User: An arginine catches my eye at this site, because it shares the surface with a crowd of aspartates and glutamates. The target is the Halobacterial output domain-containing protein, and the binder is a nanobody.
Target sequence: MSTTITLEPADEIPADCRVCHYDELGESAKARLPALTRGPPDSDESSGRQTATADDAFLESLGDCDLVKFTDYYVLSVD
Starting nanobody: QVQLQESGGGLVQPGGSLRLSCAASGTGAHLYIMGWYRQAPGKERELVASIFARGRTSYAESVEGRFTISRDNVKNTLYLQMNSLKPEDTAMYYCRDQIRNSWGQGTQVTVSS

Here is the predicted structure of the unmutated complex.
């Protein structure tokens, strides 16, 4: 059984959100987030959501954050 | 594009209960950070409850302990369970996708003796 994570850019930061900056994340997240936040080369205004399977190490490295700040703010969802 | 549709409003006596639903549809109908807002006549729209992408919740002081926000990500549906309703809860209730800034059309809740 694999777990899926989703990242989507956020223009607005809702109240009471926990925002984690890239530097606060564990090593697995630091290694993978740059590629996940870039999106496909031909992305434009209608894209930006990235989905990937995640192992336990990746999930642990993300902590309990609602949003992640790297180049932009991204909402983090785990399914 | 996400479309939101509220339901479950109505007329209820003080002390009663209602459960509101907000169904999300359309491409990318994932529920991330969602909120319920309400607007009484002549007042500004106010945030009532929020649910965050990983399940944490937050409530306005005026409804804490009486209202419960929840989400079903299989059905892409947001809920608001409203208990111990008071006349001051009378308002149009809206769901909002706070990441995409999308709003539903609203459902009326009226609490009257």
């Amino acid at each position: 059984m694999s777990t899926t994570i989703t990242l989507e850019p956020a223009d607005e930061i809702p109240a009471d959100c926990r925002v984690c900056h890239y530097d606060e994340l564990g090593e697995s997240a630091k290694a993978r987030l740059p590629a996940l936040t870039r999106g496909p080369p031909d992305s434009d205004e209608s894209s930006g959501r990235q989905t990937a399977t995640a192992d336990d190490a990746f999930l642990e490295s993300l902590g309990d954050c609602d949003l992640v700040k790297f180049t932009d703010y991204y909402v983090l969802s785990v399914d | 594009q996400v479309q939101l549709q509220e339901s479950g409003g109505g007329l209820v006596q003080p002390g009663g209960s209602l459960r509101l639903s907000c169904a999300a549809s359309g491409t990318g109908a994932h529920l991330y950070i969602m909120g319920w807002y309400r607007q009484a006549p002549g007042k500004e729209r106010e945030l009532v409850a929020s649910i965050f992408a990983r399940g944490r919740t937050s409530y306005a002081e005026s409804v804490e302990g009486r209202f419960t926000i929840s989400r079903d990500n299989v059905k892409n549906t947001l809920y608001l369970q409203m208990n111990s309703l008071k006349p001051e809860d009378t308002a149009m209730y809206y769901c909002r996708d706070q990441i995409r800034n999308s709003w539903g059309q609203g459902t009326q809740v009226t609490v009257s003796s």
The arginine is Arg49 of the target. What faces it and its acidic neighbors at the start?

Model: Mostly the nanobody's own arginines. In CDR3, Arg96 forms a salt bridge with target Glu12, and Arg100 forms one with Glu8 while sitting near Arg49, a like charge. In CDR2, Arg56 pairs with Asp66, Arg54 hydrogen-bonds to the backbone of Gly63 and Cys65, and Phe52 covers Asp16, Cys17 and Asp66. In CDR1, Tyr32 rests against Thr6, Glu8, Val75 and Ser77. Numbers simply count along each chain, not by an antibody scheme. Nothing here is measured in a lab: a structure prediction model supplies the poses, and its score for the interface decides each call.

User: Start in CDR3, with R100K and N101V together. How does that mutant compare with the parent?

Model: It is predicted to be tolerated, with no real change, so the starting design stays the parent. There, Arg100 holds Glu8 and Asn101 only grazes Glu12. The mutant's pose is too uncertain to say which contacts replace these. Lysine does keep the positive charge, which may be why the swap costs little.

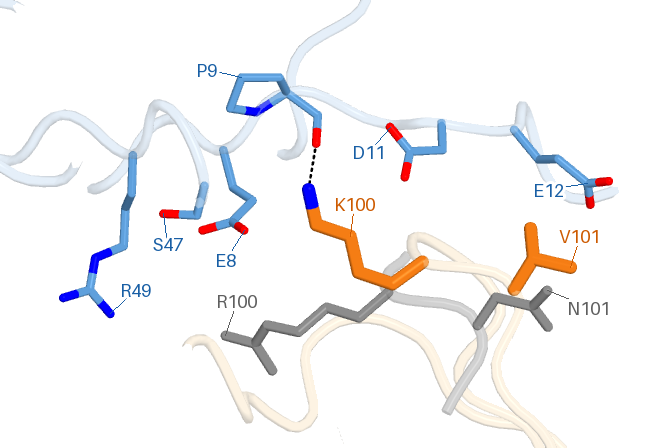
Close-up of R100K and N101V near target residues Glu8, Glu12 and Arg49, with old side chains in gray, new ones in orange and the target's residues in blue. Here and below, any dashes link polar atoms that lie close in one sampled model; the discussion ignores those that don't recur across predictions.

User: Now CDR2: F52L with R54K, on the same parent?

Model: Neutral again, by prediction, and the parent is kept. Leu52 has only slight contact with Asp16, Cys17 and Asp66, where Phe52 covers them more fully. Lys54 keeps the hydrogen bonds to the backbone of Gly63 and Cys65 and still lies against Leu76, but no longer against Asp64. Nearby, the binder's Ile33 picks up Cys17. The likely reason for the small effect is that lysine, also long and positive, can do much of arginine's work.

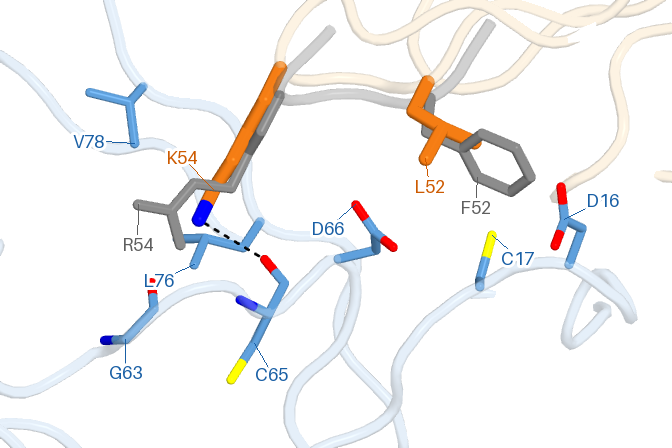
Close-up of F52L and R54K beside target residues Asp16, Cys17, Gly63, Cys65 and Leu76.

User: Back to CDR3. What do Q98R and N101S do?

Model: Together they are predicted to be advantageous, and this mutant becomes the parent. Gln98 only rests on Pro14; Arg98 keeps that contact and adds a salt bridge with Asp16. Ser101 hydrogen-bonds to Glu12, which Asn101 hardly reached. In exchange, the binder's Ile33 and Ile99 let go of Pro14. A positive charge suits this acidic stretch, which plausibly helps, but the pair isn't split, so neither mutation can claim the gain.

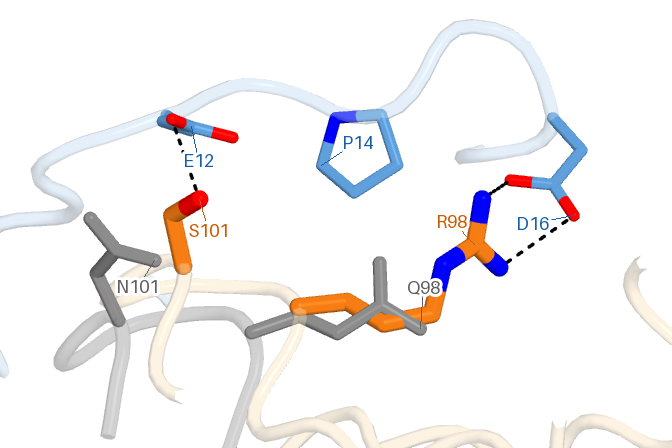
Close-up of Q98R and N101S with target residues Glu12, Pro14 and Asp16.

User: With Arg98 in the parent, what about A53V in CDR2 plus R98I in CDR3?

Model: Strongly damaging, according to the prediction, so the parent stands. In it, Ala53 sits against Ser77, while Arg98 touches Pro14 and pairs with Asp16. The mutant has no reliable pose, so its contacts can't explain the drop. One plain suspicion is that isoleucine, being uncharged, gives up the salt bridge to Asp16; the added bulk at 53 is not ruled out.

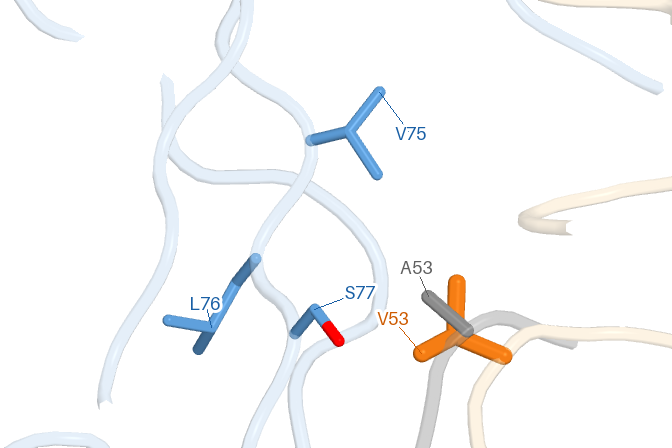
Close-up of A53V near target residues Val75, Leu76 and Ser77.

User: And Y32H in CDR1 with A53G in CDR2?

Model: This mutant is predicted to be better than the parent and takes its place. His32 still lies on Thr6, Glu8 and Val75 and hydrogen-bonds to both Glu8 and Ser77, where Tyr32 bonded only to Glu8. Gly53 pairs backbone to backbone with Val78. Elsewhere, the backbone of the binder's Gly28 now bonds to Arg49, and Arg54 reaches the backbone of Leu59. Having no side chain, glycine may let the two chains come closer, though the contacts can't divide the credit between the mutations.

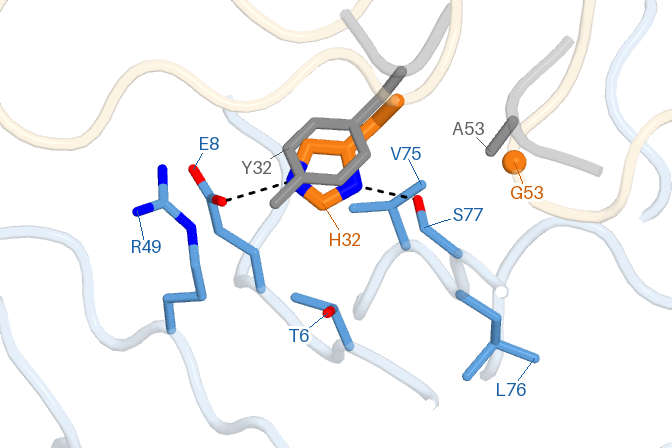
Close-up of Y32H and A53G around target residues Thr6, Glu8, Val75 and Ser77.

User: F52L comes up again, now beside R100S. What happens on the new parent?

Model: A large loss is predicted, and the parent is unchanged. Phe52 covers Asp16, Cys17 and Asp66 there, and Arg100 holds Glu8. No dependable pose exists for the mutant. Leu52 is tolerated earlier alongside R54K, in a different parent, so suspicion leans toward Ser100, which cannot form the salt bridge to Glu8. That remains an inference, not a separation of the two.

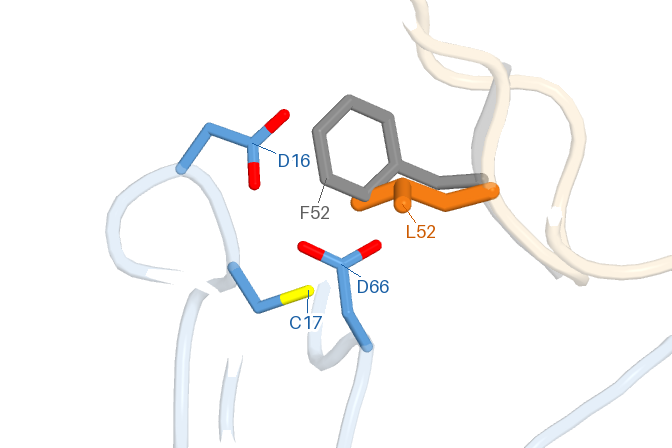
Close-up of F52L with target residues Asp16, Cys17 and Asp66.

User: What if residue 53 becomes large, G53I, while R98Q restores the original CDR3 residue?

Model: The pair is predicted to be severely damaging, and the parent remains. What is at stake is Gly53's backbone pairing with Val78 and Arg98's salt bridge with Asp16. The model doesn't settle on a pose, so neither loss can be confirmed. Since the starting design already carried Gln98, bulky Ile53 is a reasonable suspect, but not a proven one.

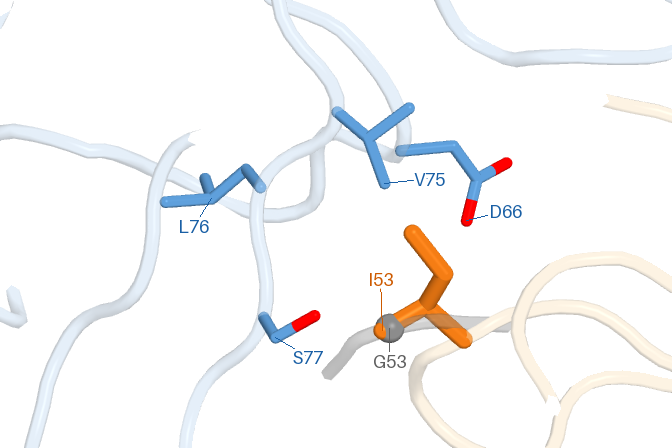
Close-up of G53I beside target residues Asp66, Val75, Leu76 and Ser77.

User: Try both glycines, then: G28I in CDR1 and G53V in CDR2?

Model: Far worse than the parent, the model predicts, so nothing is carried forward. Both glycines work through their backbones, Gly28 with Arg49 and Gly53 with Val78. The mutant's placement is unclear, but branched side chains at these two points probably crowd a close approach. Which one matters more is unknown.

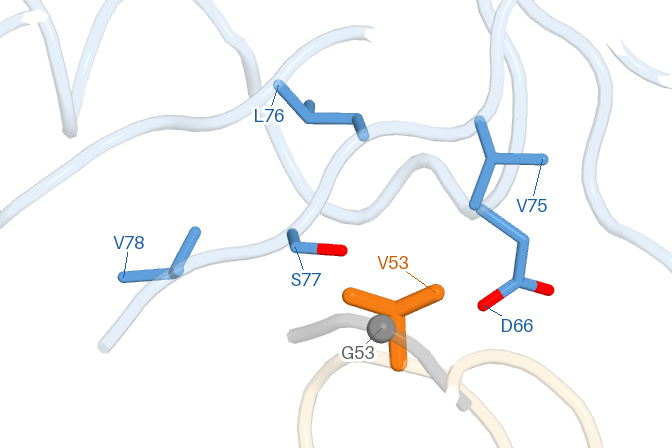
Close-up of G53V near target residues Val75, Leu76, Ser77 and Val78.

User: Perhaps polarity matters at 53. How does G53D fare with I99R in CDR3?

Model: Also strongly damaging by prediction; the parent holds. Ile99 rests on Val75 and makes backbone pairs with Asp11 and Glu12, while Gly53 pairs with Val78. Without a trustworthy pose, the contacts don't explain the fall. Asp53 would bring negative charge to a site already rich in it, which is one possible cause.

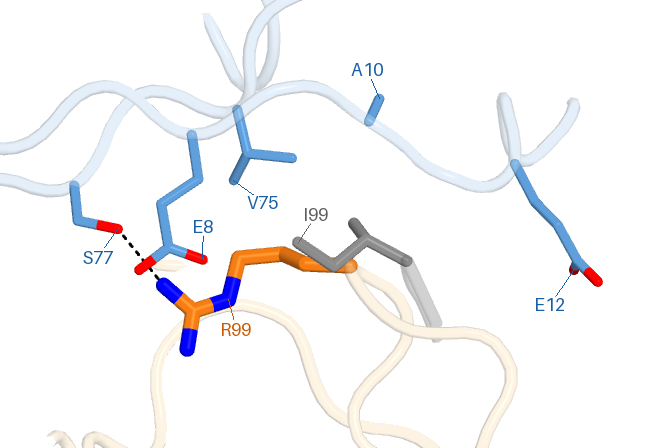
Close-up of I99R with target residues Glu8, Ala10, Glu12 and Val75.

User: Next, two neighbors in CDR1: A29E and H30Y?

Model: Predicted to be advantageous, and this mutant is the new parent. His30 lies only against Arg49. Tyr30 covers Thr6, Arg49 and Ser77 and hydrogen-bonds to Asp79, while the binder's Arg54 gains contact with Val78. Residue 29 has no more than a slight touch on Arg49 before and after. Tyrosine's larger, aromatic side chain with a hydroxyl plausibly accounts for the added contact, but the two mutations are never tested apart.

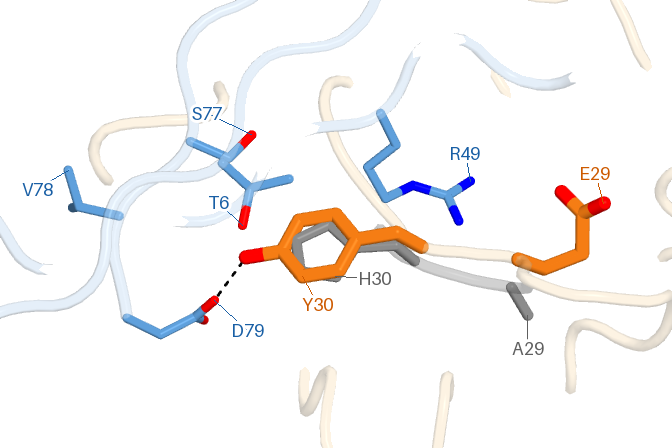
Close-up of A29E and H30Y near target residues Thr6, Arg49, Ser77 and Asp79.

User: On that parent, G28Y with R96P in CDR3?

Model: The predicted effect is heavily damaging, so the parent stays. Gly28 loses its backbone bond to Arg49, and Tyr28 finds only weak contact with Glu8 and Arg49. Pro96 has no lasting hold on the target, where Arg96 had a salt bridge with Glu12. Tyr30 also drops Asp79, and Ile99 drops its pairing with Asp11. The binder's Ser50 gains a bond to Asp16, which evidently doesn't compensate. An uncharged proline cannot replace the salt bridge, a likely part of the cost.

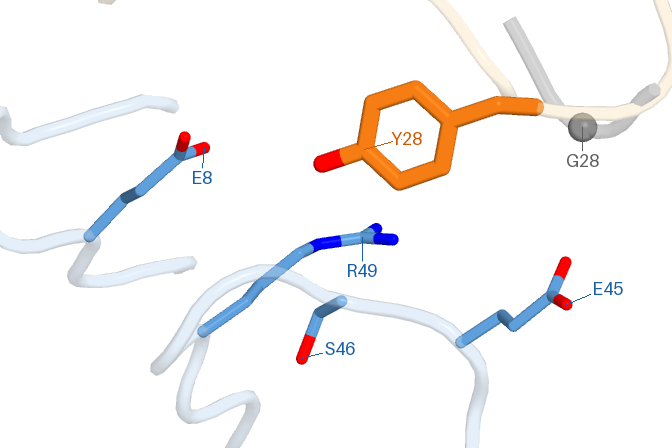
Close-up of G28Y, with the old binder laid onto the new pose, and target residues Glu8, Glu45, Ser46 and Arg49.

User: And G28I with Y30S, both in CDR1?

Model: Another large predicted loss; the parent is retained. Ile28 makes no stable contact, so the backbone bond to Arg49 is gone. Ser30 bonds to Arg49 but gives up Tyr30's cover over Thr6 and Ser77 and its bond to Asp79. Further off, Ile99 loses its backbone pairs with Asp11 and Glu12, and Arg54 leaves Val78. Serine is probably too small to fill tyrosine's place, though Ile28 may share the blame.

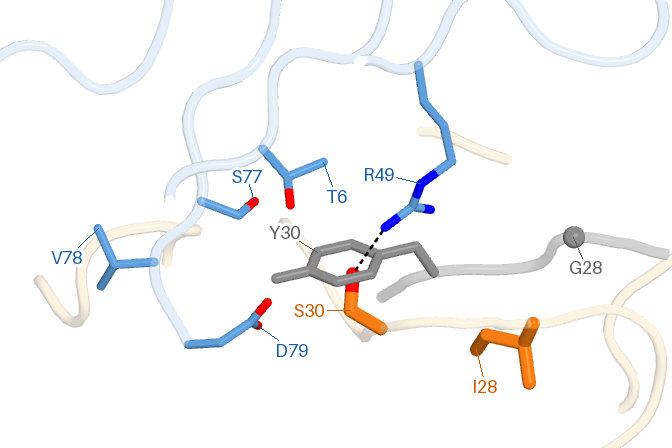
Close-up of G28I and Y30S with target residues Thr6, Arg49, Ser77 and Asp79.

User: What of two CDR2 changes, S50N and F52W?

Model: Tolerated, by prediction: the mutant is level with the parent, which is kept. Residue 50 has slight contact with Asp16 either way. Trp52 still covers Asp16 and Asp66 but not Cys17. Tyr30 gains a bond to Thr6, and the binder's Arg71 one to the backbone of Val78. Against that, Arg54 leaves Leu76 and Val78, and Arg56 loses the backbone of Asp16. Trp52 keeps a large aromatic surface, which may help the gains and losses balance.

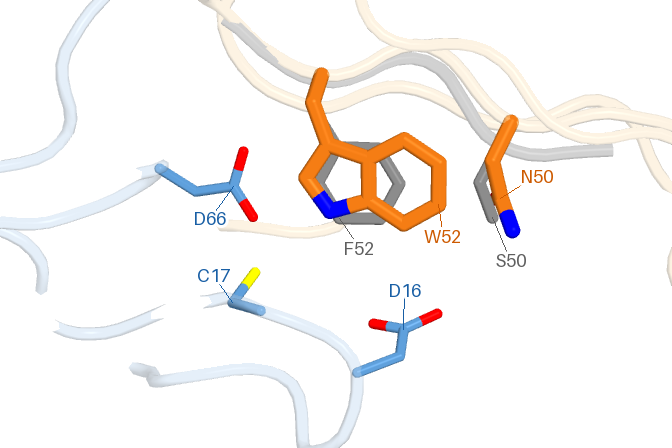
Close-up of S50N and F52W around target residues Asp16, Cys17 and Asp66.

User: Y30D in CDR1 and I99Y in CDR3?

Model: Severely damaging, the model predicts, with no change of parent. Tyr30's contacts with Thr6, Arg49, Ser77 and Asp79 are at risk, as are Ile99's with Ala10 and Val75 and its backbone pairs with Asp11 and Glu12. The pose is too uncertain to trace what is lost. Asp30 would put a negative charge where Tyr30 meets Asp79, a plausible source of repulsion.

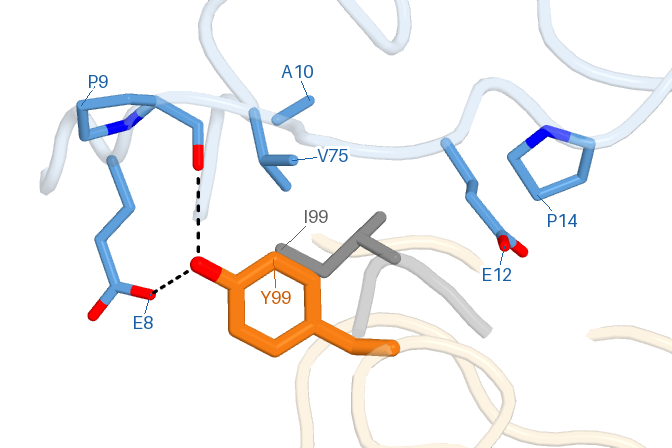
Close-up of I99Y beside target residues Ala10, Glu12, Pro14 and Val75.

User: Asp79 is acidic, so how does Y30R do, paired with G53Q?

Model: It is predicted to be much worse, and the parent stays in place. Arg30 does form a salt bridge with Asp79, but it also sits by Arg49, a like charge, and no longer covers Thr6 or Ser77. Gln53 touches Val75 and Ser77 and bonds to Ser77, yet the backbone pairing with Val78 disappears. His32 and Ile33 both leave Val75, and His32 loses its bond to Ser77. Repulsion from Arg49 may offset the new salt bridge, but Gln53 could be equally responsible.

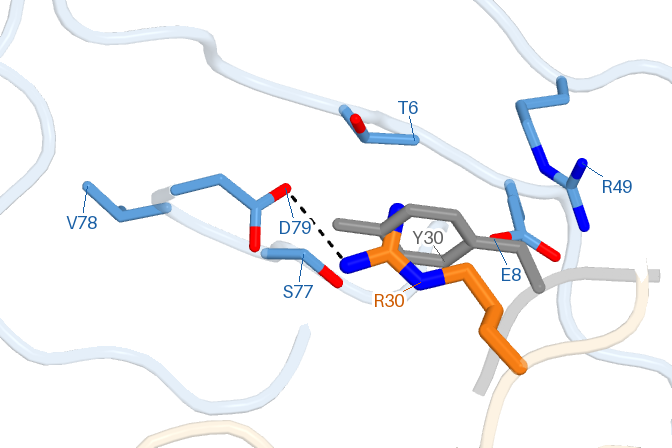
Close-up of Y30R with target residues Thr6, Arg49, Ser77 and Asp79.

User: Y30S again, now with G53V?

Model: Strongly damaging in the prediction, so the parent is untouched. It puts Tyr30's contacts and Gly53's pairing with Val78 in question at once, and the mutant lacks a reliable pose. Lost size at 30 and added size at 53 both fit the result; the contacts can't choose between them.

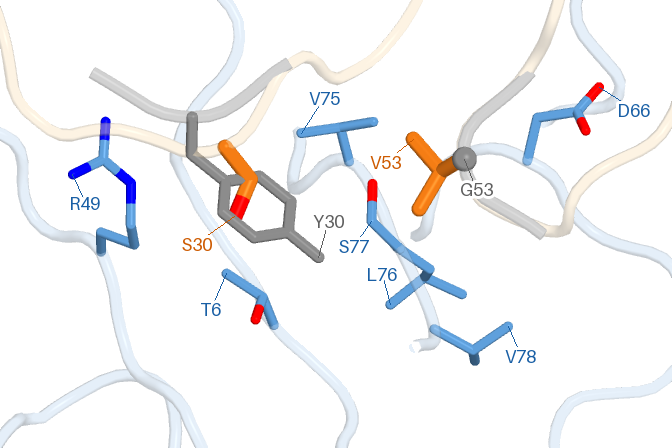
Close-up of Y30S and G53V, with the variant laid onto the earlier design's pose, near target residues Thr6, Arg49, Ser77 and Val78.

User: And a larger aromatic at 30, Y30W, with R54K?

Model: Predicted to be far worse than the parent, which survives. Trp30 still lies on Thr6 and Arg49 but loses Ser77 and the bond to Asp79. Lys54 keeps the backbone of Gly63 but drops that of Leu59, along with contact to Leu62. Gly28's bond to Arg49 and Ile99's backbone pairs also vanish. Tryptophan lacks tyrosine's hydroxyl, which probably explains the missing Asp79 bond. R54K is tolerated earlier with F52L, but in another parent, so it isn't cleared here.

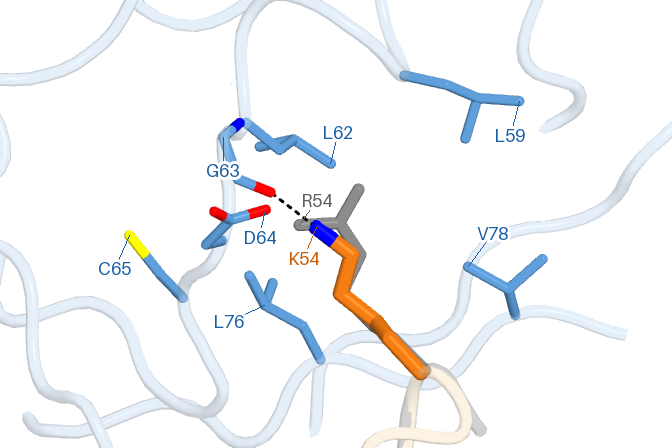
Close-up of R54K with target residues Leu59, Leu62, Gly63, Leu76 and Val78.

User: Which design is best overall, then?

Model: The parent that carries Q98R, N101S, Y32H, A53G, A29E and H30Y. It is predicted to be far better than the starting nanobody, with moderate confidence in its interface. Whether it really binds is unknown.
Best design: QVQLQESGGGLVQPGGSLRLSCAASGTGEYLHIMGWYRQAPGKERELVASIFGRGRTSYAESVEGRFTISRDNVKNTLYLQMNSLKPEDTAMYYCRDRIRSSWGQGTQVTVSS

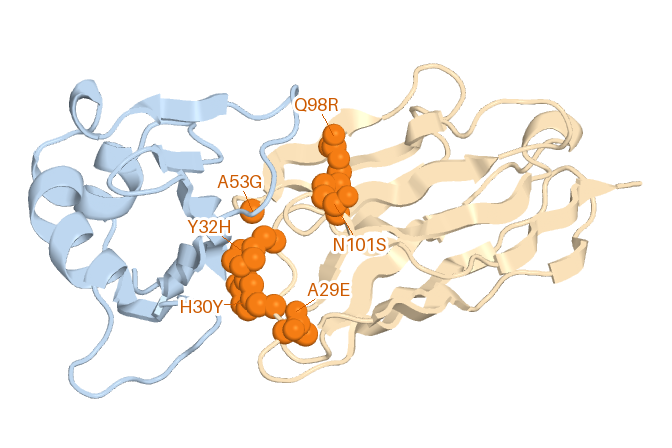
The whole complex of the final design, with the target in pale blue, the binder in pale orange and the side chains that differ from the start as orange spheres.

User: What does this target want from a binder?

Model: The predictions favor positive charge in CDR3 facing the acidic residues: Arg96 toward Glu12, Arg98 toward Asp16 and Arg100 toward Glu8. Lysine is tolerated at 100, while the mutants with uncharged residues at 96, 98 or 100, after Arg98 is in place, all fall far, though always with a partner mutation. Ser101 adds a small polar contact to Glu12.

In CDR1, they favor tyrosine at 30, which combines aromatic cover over Thr6, Arg49 and Ser77 with a bond to Asp79. Serine, aspartate, arginine and tryptophan there all appear in strongly damaging pairs. His32 suits Glu8 and Ser77.

Glycine looks best at 28 and 53, where the backbone meets Arg49 and Val78. Every larger side chain tried in place of either glycine comes with a large predicted loss, whether greasy, polar or charged, so bulk is the thing to avoid. Again, no mutation there is tested alone.

Position 52 wants a hydrophobic side chain and seems forgiving: leucine and tryptophan each appear in a tolerated pair, though leucine also appears in a damaging one with R100S. Arg54 reaches the backbone of Leu59 and Gly63, and lysine there gives mixed results. Arg56, never varied, pairs with Asp66. Ile99 is best left alone, since arginine and tyrosine both appear in damaging pairs. In short, the predictions favor arginines for the acids, tyrosine by Arg49 and Asp79, and glycine where the backbones meet.